A binder at this site on the Actinomycetes 4-hydroxy-4-methyl-2-oxoglutarate aldolase faced a mixed chemical problem: loops rich in histidine, glycine and acidic residues lay beside strands bearing valines, a phenylalanine and an arginine. Covering such a surface means burying nonpolar atoms without stranding polar ones.

Target sequence: MTDVTATTDLHDEHGEALMTCDTQFRQFGARRRFRGEIVTVRSHEDNSLLKEIVREPGRDRVLVVDGNGSLHCALLGDRMAATALESGWAGLVVHGAVRDSAALAQLDLGIKALGTNPRRSHKHGLGERDVPVGFGGAVFTPGALLVSDEDGIVVLPSAG

Starting minibinder, 87 residues: MTEKEYFSEYFSRYLYNAKNINIEAIRNQKTRAQKKAYLERGKSDLESIYALLMKFAKKKGLADYLEKPLRKLVDKHIKELEEAYNE

This is the structural model for those sequences.
């Protein structure tokens, strides 16, 4: 099932009960419209935990990666993104940089990021997963529903 | 550069970037009530990052070196958030 209700229609339906994200992301993956239950990870210029998480069964979920807005190095490249697709993730939203953009464009995976950098991130093991993260005026809570398309990203609360 | 100096700089940059993001979030709000909500979120965010950094520092054996300087830096950044709120 790849049909995704438009973010504009969702906002018309839910009004101010719907969180919107003001961050102007660039689209890197071939899947331009995607949705899923939020899983979070955060770190500064370290992708140790992200690497572990993309190997877990994705179950059509969306991985929200809070890289603290840094464009100094890439948190995600072509190998890790391919692993995420193979594991069944619907997409990733990266508050930070990616690399290998030409290869990313060939993957049927949602990928939004702030930009690119050819430099690799660290692997110190710094970070935390499964906590709420915030950017763009929105809070991304594990278990909530994220919907992304060409007009942006919205977050709906989980049924709980 | 020693390991303790390296992580001191690295952790300070993390807190600095987080502070700037939260200042921008406060400034972008239209009402005083919204600005207040984002001030409290920003304070909570900085404290959460401090806790994360100290957990990591303990595992590295650096907690005694980093605790007071990072606490002081977080407190300074919280004051900067309050200043942005009061603009």
């Amino acid at each position: 099932m790849t049909d995704v209700t438009a973010t504009t229609d969702l906002h018309d339906e839910h009004g101010e009960a719907l969180m919107t994200c003001d961050t102007q992301f660039r689209q890197f993956g071939a899947r331009r419209r995607f949705r899923g239950e939020i899983v979070t990870v955060r770190s500064h210029e370290d992708n140790s935990l992200l690497k572990e998480i993309v190997r877990e069964p994705g179950r059509d979920r969306v991985l929200v990666v809070d890289g603290n807005g840094s464009l100094h190095c890439a948190l995600l490249g072509d190998r890790m993104a391919a692993t995420a697709l193979e594991s069944g993730w619907a997409g990733l939203v990266v508050h930070g940089a990616v690399r290998d953009s030409a290869a990313l464009a060939q993957l049927d995976l949602g990928i939004k990021a702030l930009g690119t950098n050819p430099r690799r991130s660290h692997k110190h093991g710094l970070g935390e997963r499964d906590v709420p993260v915030g950017f763009g005026g929105a809070v991304f809570t594990p278990g909530a529903l994220l919907v992304s398309d060409e007009d942006g990203i919205v977050v709906l609360p989980s049924a709980g | 550069m020693t390991e303790k100096e390296y992580f001191s700089e690295y952790f300070s940059r993390y807190l600095y970037n987080a502070k700037n993001i939260n200042i921008e979030a406060i400034r972008n709000q239209k009402t005083r009530a919204q600005k207040k909500a984002y001030l409290e979120r920003g304070k909570s965010d900085l404290e959460s990052i401090y806790a994360l950094l100290m957990k990591f520092a303990k595992k590295k054996g650096l907690a005694d070196y980093l605790e007071k300087p990072l606490r002081k830096l977080v407190d300074k950044h919280i004051k900067e958030l309050e200043e942005a709120y009061n603009e």

All structures, gains, losses and neutral effects here were computed rather than measured. Each mutant was built from and compared with the working design, the best sequence up to that point.

## Tyr14Trp and Leu52His

The predicted consequence of Tyr14Trp with Leu52His was greatly strengthened binding. On helix 1, Trp14 still lay against target Ser43, His44 and Leu126, and kept the backbone hydrogen bond to Asn68 without packing against it. On helix 2, His52 retained leucine's contacts with target Gly127 and Glu128 and added a hydrogen bond to the Gly127 backbone. Either the broader ring or the new bond could have helped. Both mutations were carried forward.

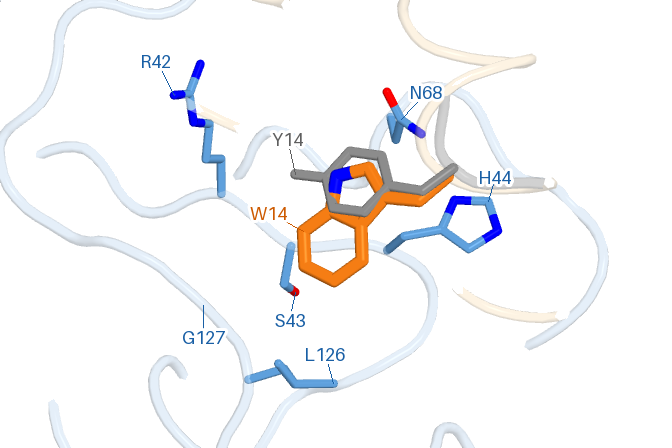
Tyr14Trp, with the old side chain gray, the new one orange, and target residues including Ser43, His44 and Leu126 blue. Each close-up shows one of several predicted models, with close polar atoms joined by dashes; some don't hold up in repeat predictions, and the text doesn't count them.

## Phe7Val and Asn17His

Predicted binding by the Phe7Val/Asn17His mutant trailed far behind the working design. On helix 1, Phe7 had rested against target His124, while Asn17 had touched target His44 and hydrogen-bonded to the Asn68 backbone. The mutant could not be placed reliably, so its contacts and each mutation's share remained unknown.

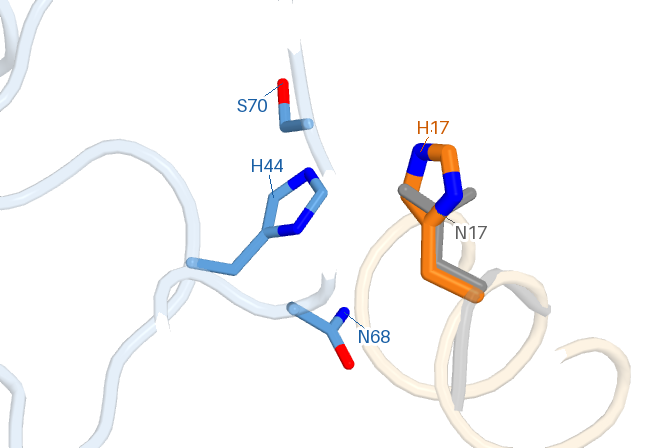
Asn17His overlaid on the earlier pose, near target His44, Asn68 and Ser70.

## Arg13Leu and Asp45Gly

The modeled complex suggested that Arg13Leu with Asp45Gly loosened binding. Two salt bridges disappeared, from binder Arg13 to target Glu45 and from binder Asp45 to target Arg42. Leu13 found target His44, apparently too little compensation. Glycine may also have destabilized helix 2.

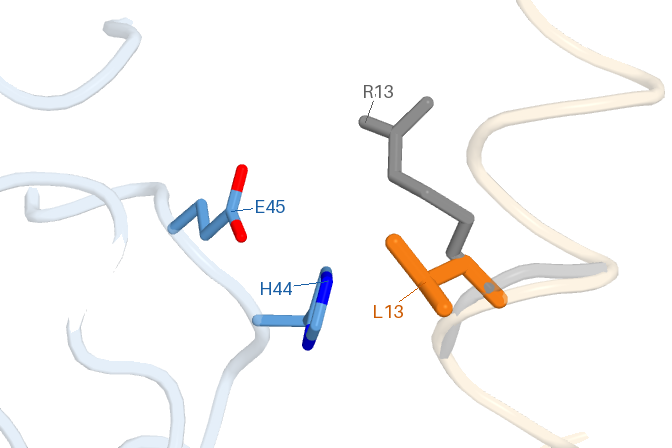
Arg13Leu beside target His44 and Glu45.

## Tyr10Arg

For Tyr10Arg, the computed call was much weaker binding. Tyr10 had nestled among target His44, His124 and Leu126, hydrogen-bonding to the His44 backbone. No dependable pose emerged with arginine, whose flexible, charged chain probably could not replace that ring and hydroxyl.

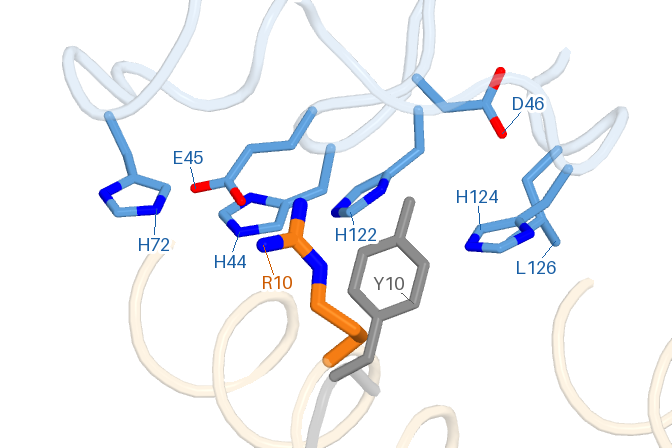
Tyr10Arg overlaid on the earlier pose, among target residues including His44, His124 and Leu126.

## Ala25Gly

Ala25Gly resulted in stronger predicted binding and was kept. This helix 1 alanine had made no consistent target contact, and glycine only grazed target Gly137. Elsewhere, binder Ile21 reached target Phe135 and binder Gln29 hydrogen-bonded to the target Gly137 backbone, although binder Tyr6 lost its packing against target His124. Glycine perhaps let the neighboring segment settle closer.

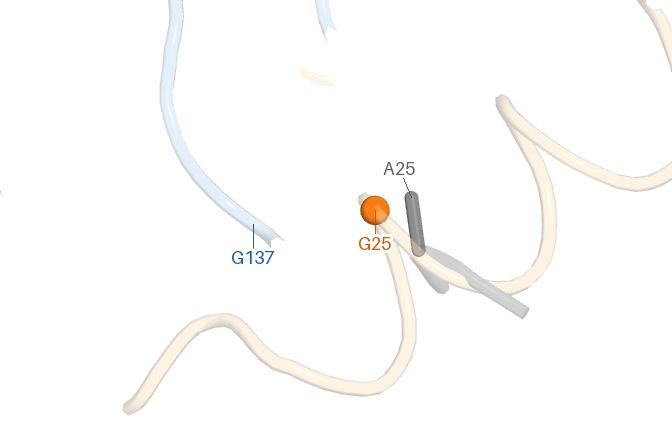
Ala25Gly near target Gly137.

## Phe7Thr and Trp14Tyr

Modeled binding by the Phe7Thr/Trp14Tyr mutant fell far short of the working design, and its placement was uncertain. Phe7 had covered target His124, and Trp14 target Ser43, His44 and Leu126. Tyr14 had supported a defined pose in the starting design, which cast suspicion on threonine without isolating it.

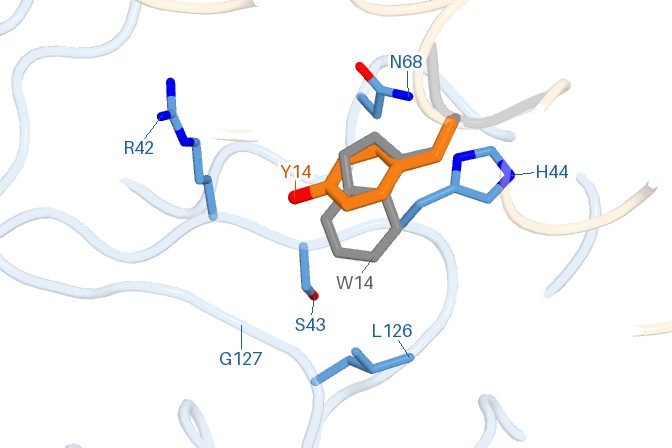
Trp14Tyr overlaid on the earlier pose, near target Ser43, His44, Asn68 and Leu126.

## Phe7Tyr

The model suggested that Phe7Tyr loosened binding sharply. Tyrosine hardly reached target His124, where phenylalanine had packed. Binder Gln29 also lost its bond to target Gly137, and binder Tyr38 and Arg41 came off target Val139. Accommodating the extra hydroxyl may have shifted the whole binder.

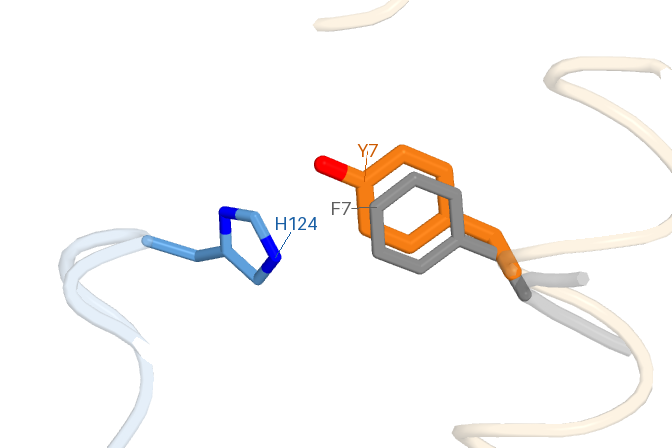
Phe7Tyr beside target His124.

## Arg41Val

The prediction for Arg41Val was weakened binding. From helix 2, arginine had leaned on target Val139, which valine only brushed. The short, branched side chain probably lacked reach, and renewed packing of binder Tyr6 against target His124 did not make up for it.

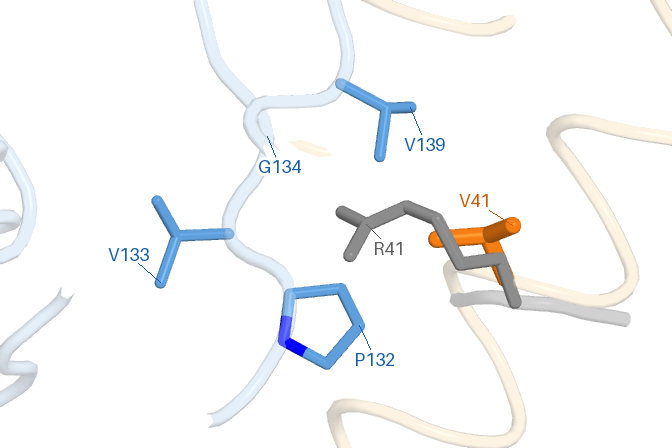
Arg41Val facing target Pro132, Val133, Gly134 and Val139.

## Arg41Phe

The computed consequence of Arg41Phe was strengthened binding. Phenylalanine kept the contact with target Val139 and spread across Pro132, Val133 and Gly134, while binder Tyr6 again packed against target His124. A flat hydrophobic ring plausibly suited this largely nonpolar patch better than a charged chain. Phe41 joined the working design.

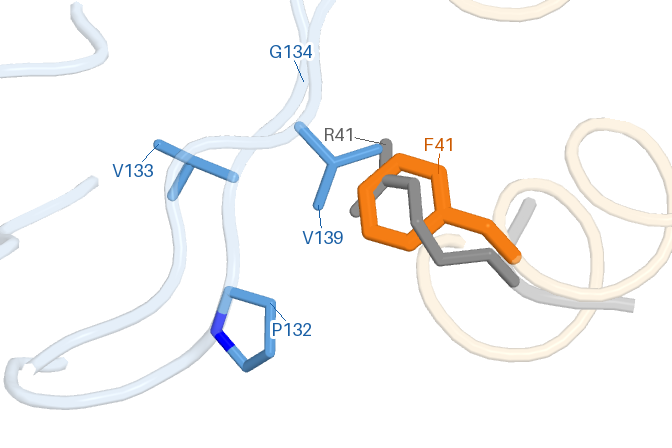
Arg41Phe facing target Pro132, Val133, Gly134 and Val139.

## Phe41Ile

Predicted binding by the Phe41Ile mutant lagged far behind the working design. Isoleucine gave up target Pro132, Val133 and Gly134 and scarcely met Val139, and binder Gln29 lost its bond to target Gly137. As with valine, hydrophobicity seemed insufficient without reach and shape.

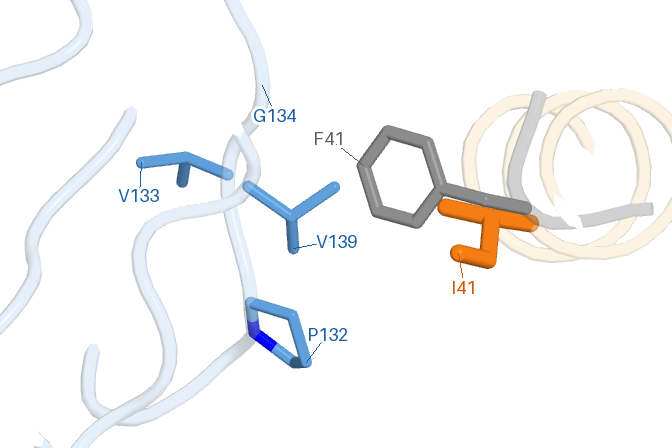
Phe41Ile facing target Pro132, Val133, Gly134 and Val139.

## Tyr38His

The modeled complex suggested that Tyr38His left binding about the same. Tyrosine on helix 2 had packed against target Val139, whereas histidine only skimmed it and Gly137. The salt bridge from binder Lys30 to target Glu16 also went. Neither contact appeared decisive, and Tyr38 stayed.

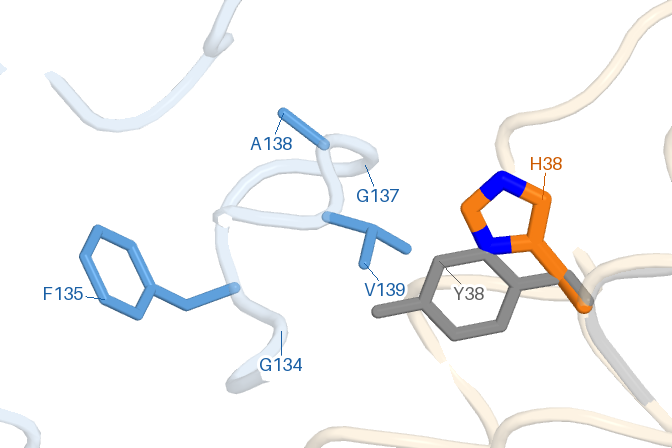
Tyr38His near target residues including Gly137 and Val139.

## His52Leu

For His52Leu, the computed call was essentially unchanged binding. Hydrogen bonds from binder His52 to target Gly127 and binder Ser48 to target Arg42 vanished. In possible compensation, binder Leu52 and Leu53 reached target Leu126, and binder Trp14 added packing against target Arg42 and Asn68. His52 stayed, but this reversal pointed to Trp14 as the likelier source of the first mutant's gain.

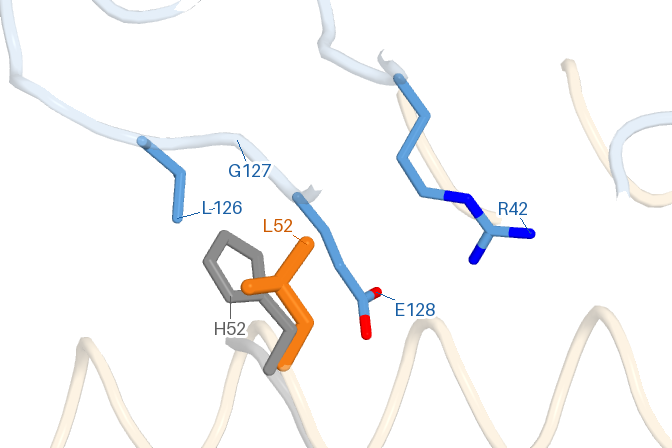
His52Leu near target Arg42, Leu126, Gly127 and Glu128.

## Asn17Gln

Asn17Gln roughly preserved predicted binding. The longer amide traded a hydrogen bond to the backbone of target Asn68 for packing against that residue, perhaps an even exchange. Binder Lys30 again parted from target Glu16. Asn17 was retained.

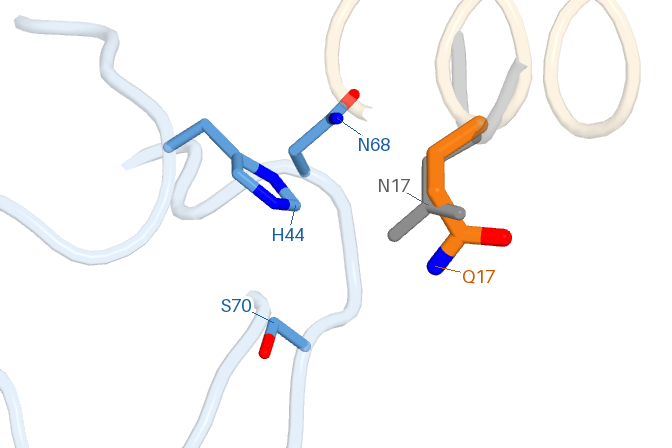
Asn17Gln near target His44, Asn68 and Ser70.

## Tyr6Thr and Phe7Asn

Computed binding by the Tyr6Thr/Phe7Asn mutant trailed the working design. Both rings had pressed against target His124, with Tyr6 also hydrogen-bonding to it, and neither replacement held a lasting contact. Binder Tyr10 and Phe56 lost that histidine too, suggesting that the aromatic cluster worked as a unit.

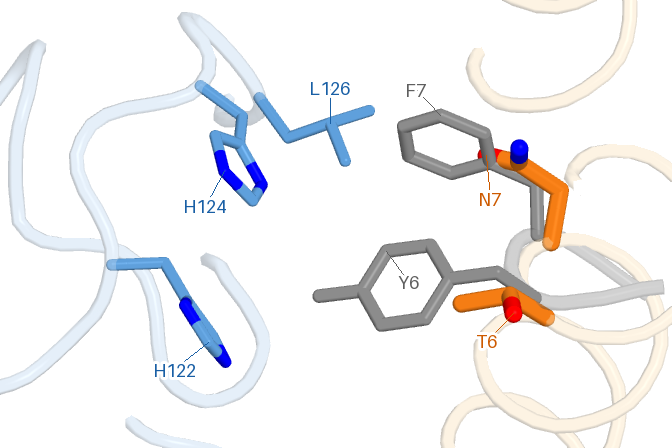
Tyr6Thr and Phe7Asn near target His122, His124 and Leu126.

## Lys30Asn

The model suggested that Lys30Asn made little difference to binding. This loop lysine had formed a salt bridge with target Glu16, which asparagine barely approached. The bridge was probably worth little, as is common for solvent-exposed ion pairs. The mutation was not adopted.

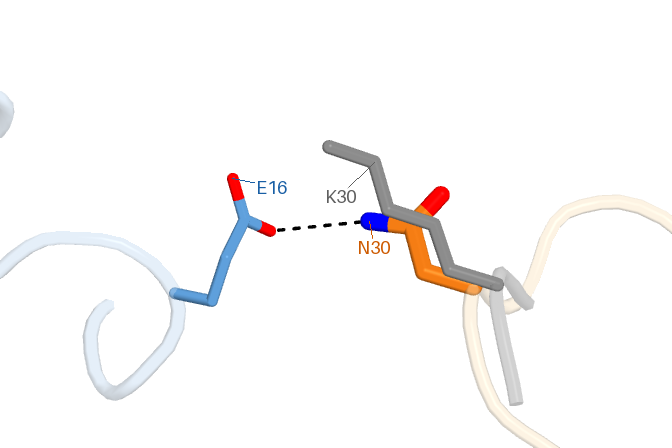
Lys30Asn beside target Glu16.

## What this target wanted

The best design overall carried Tyr14Trp, Ala25Gly, Arg41Phe and Leu52His. It had a confidently modeled interface and was predicted to bind far better than the start.

Final sequence: MTEKEYFSEYFSRWLYNAKNINIEGIRNQKTRAQKKAYLEFGKSDLESIYAHLMKFAKKKGLADYLEKPLRKLVDKHIKELEEAYNE

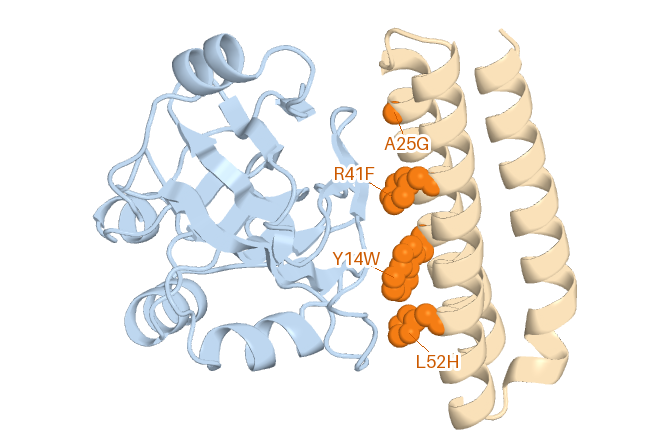
The final complex, with the target pale blue, the binder pale orange, and side chains differing from the start as orange spheres.

On binder helix 1, the predictions favored aromatic rings against target His44, His124 and Leu126: phenylalanine at 7, tyrosine at 10 and probably tryptophan at 14, with Tyr6 alongside. They also favored glycine at 25 and, on helix 2, phenylalanine at 41 across the target patch around Pro132 and Val139. The salt bridges from binder Arg13 and Asp45 looked worth keeping, although they were only removed together. Binder positions 17, 30, 38 and 52 each tolerated an alternative.

The predictions argued against adding a hydroxyl at 7, placing arginine at 10, or using a beta-branched residue at 41. Smaller residues at 7 also looked risky, though each was tried alongside another mutation.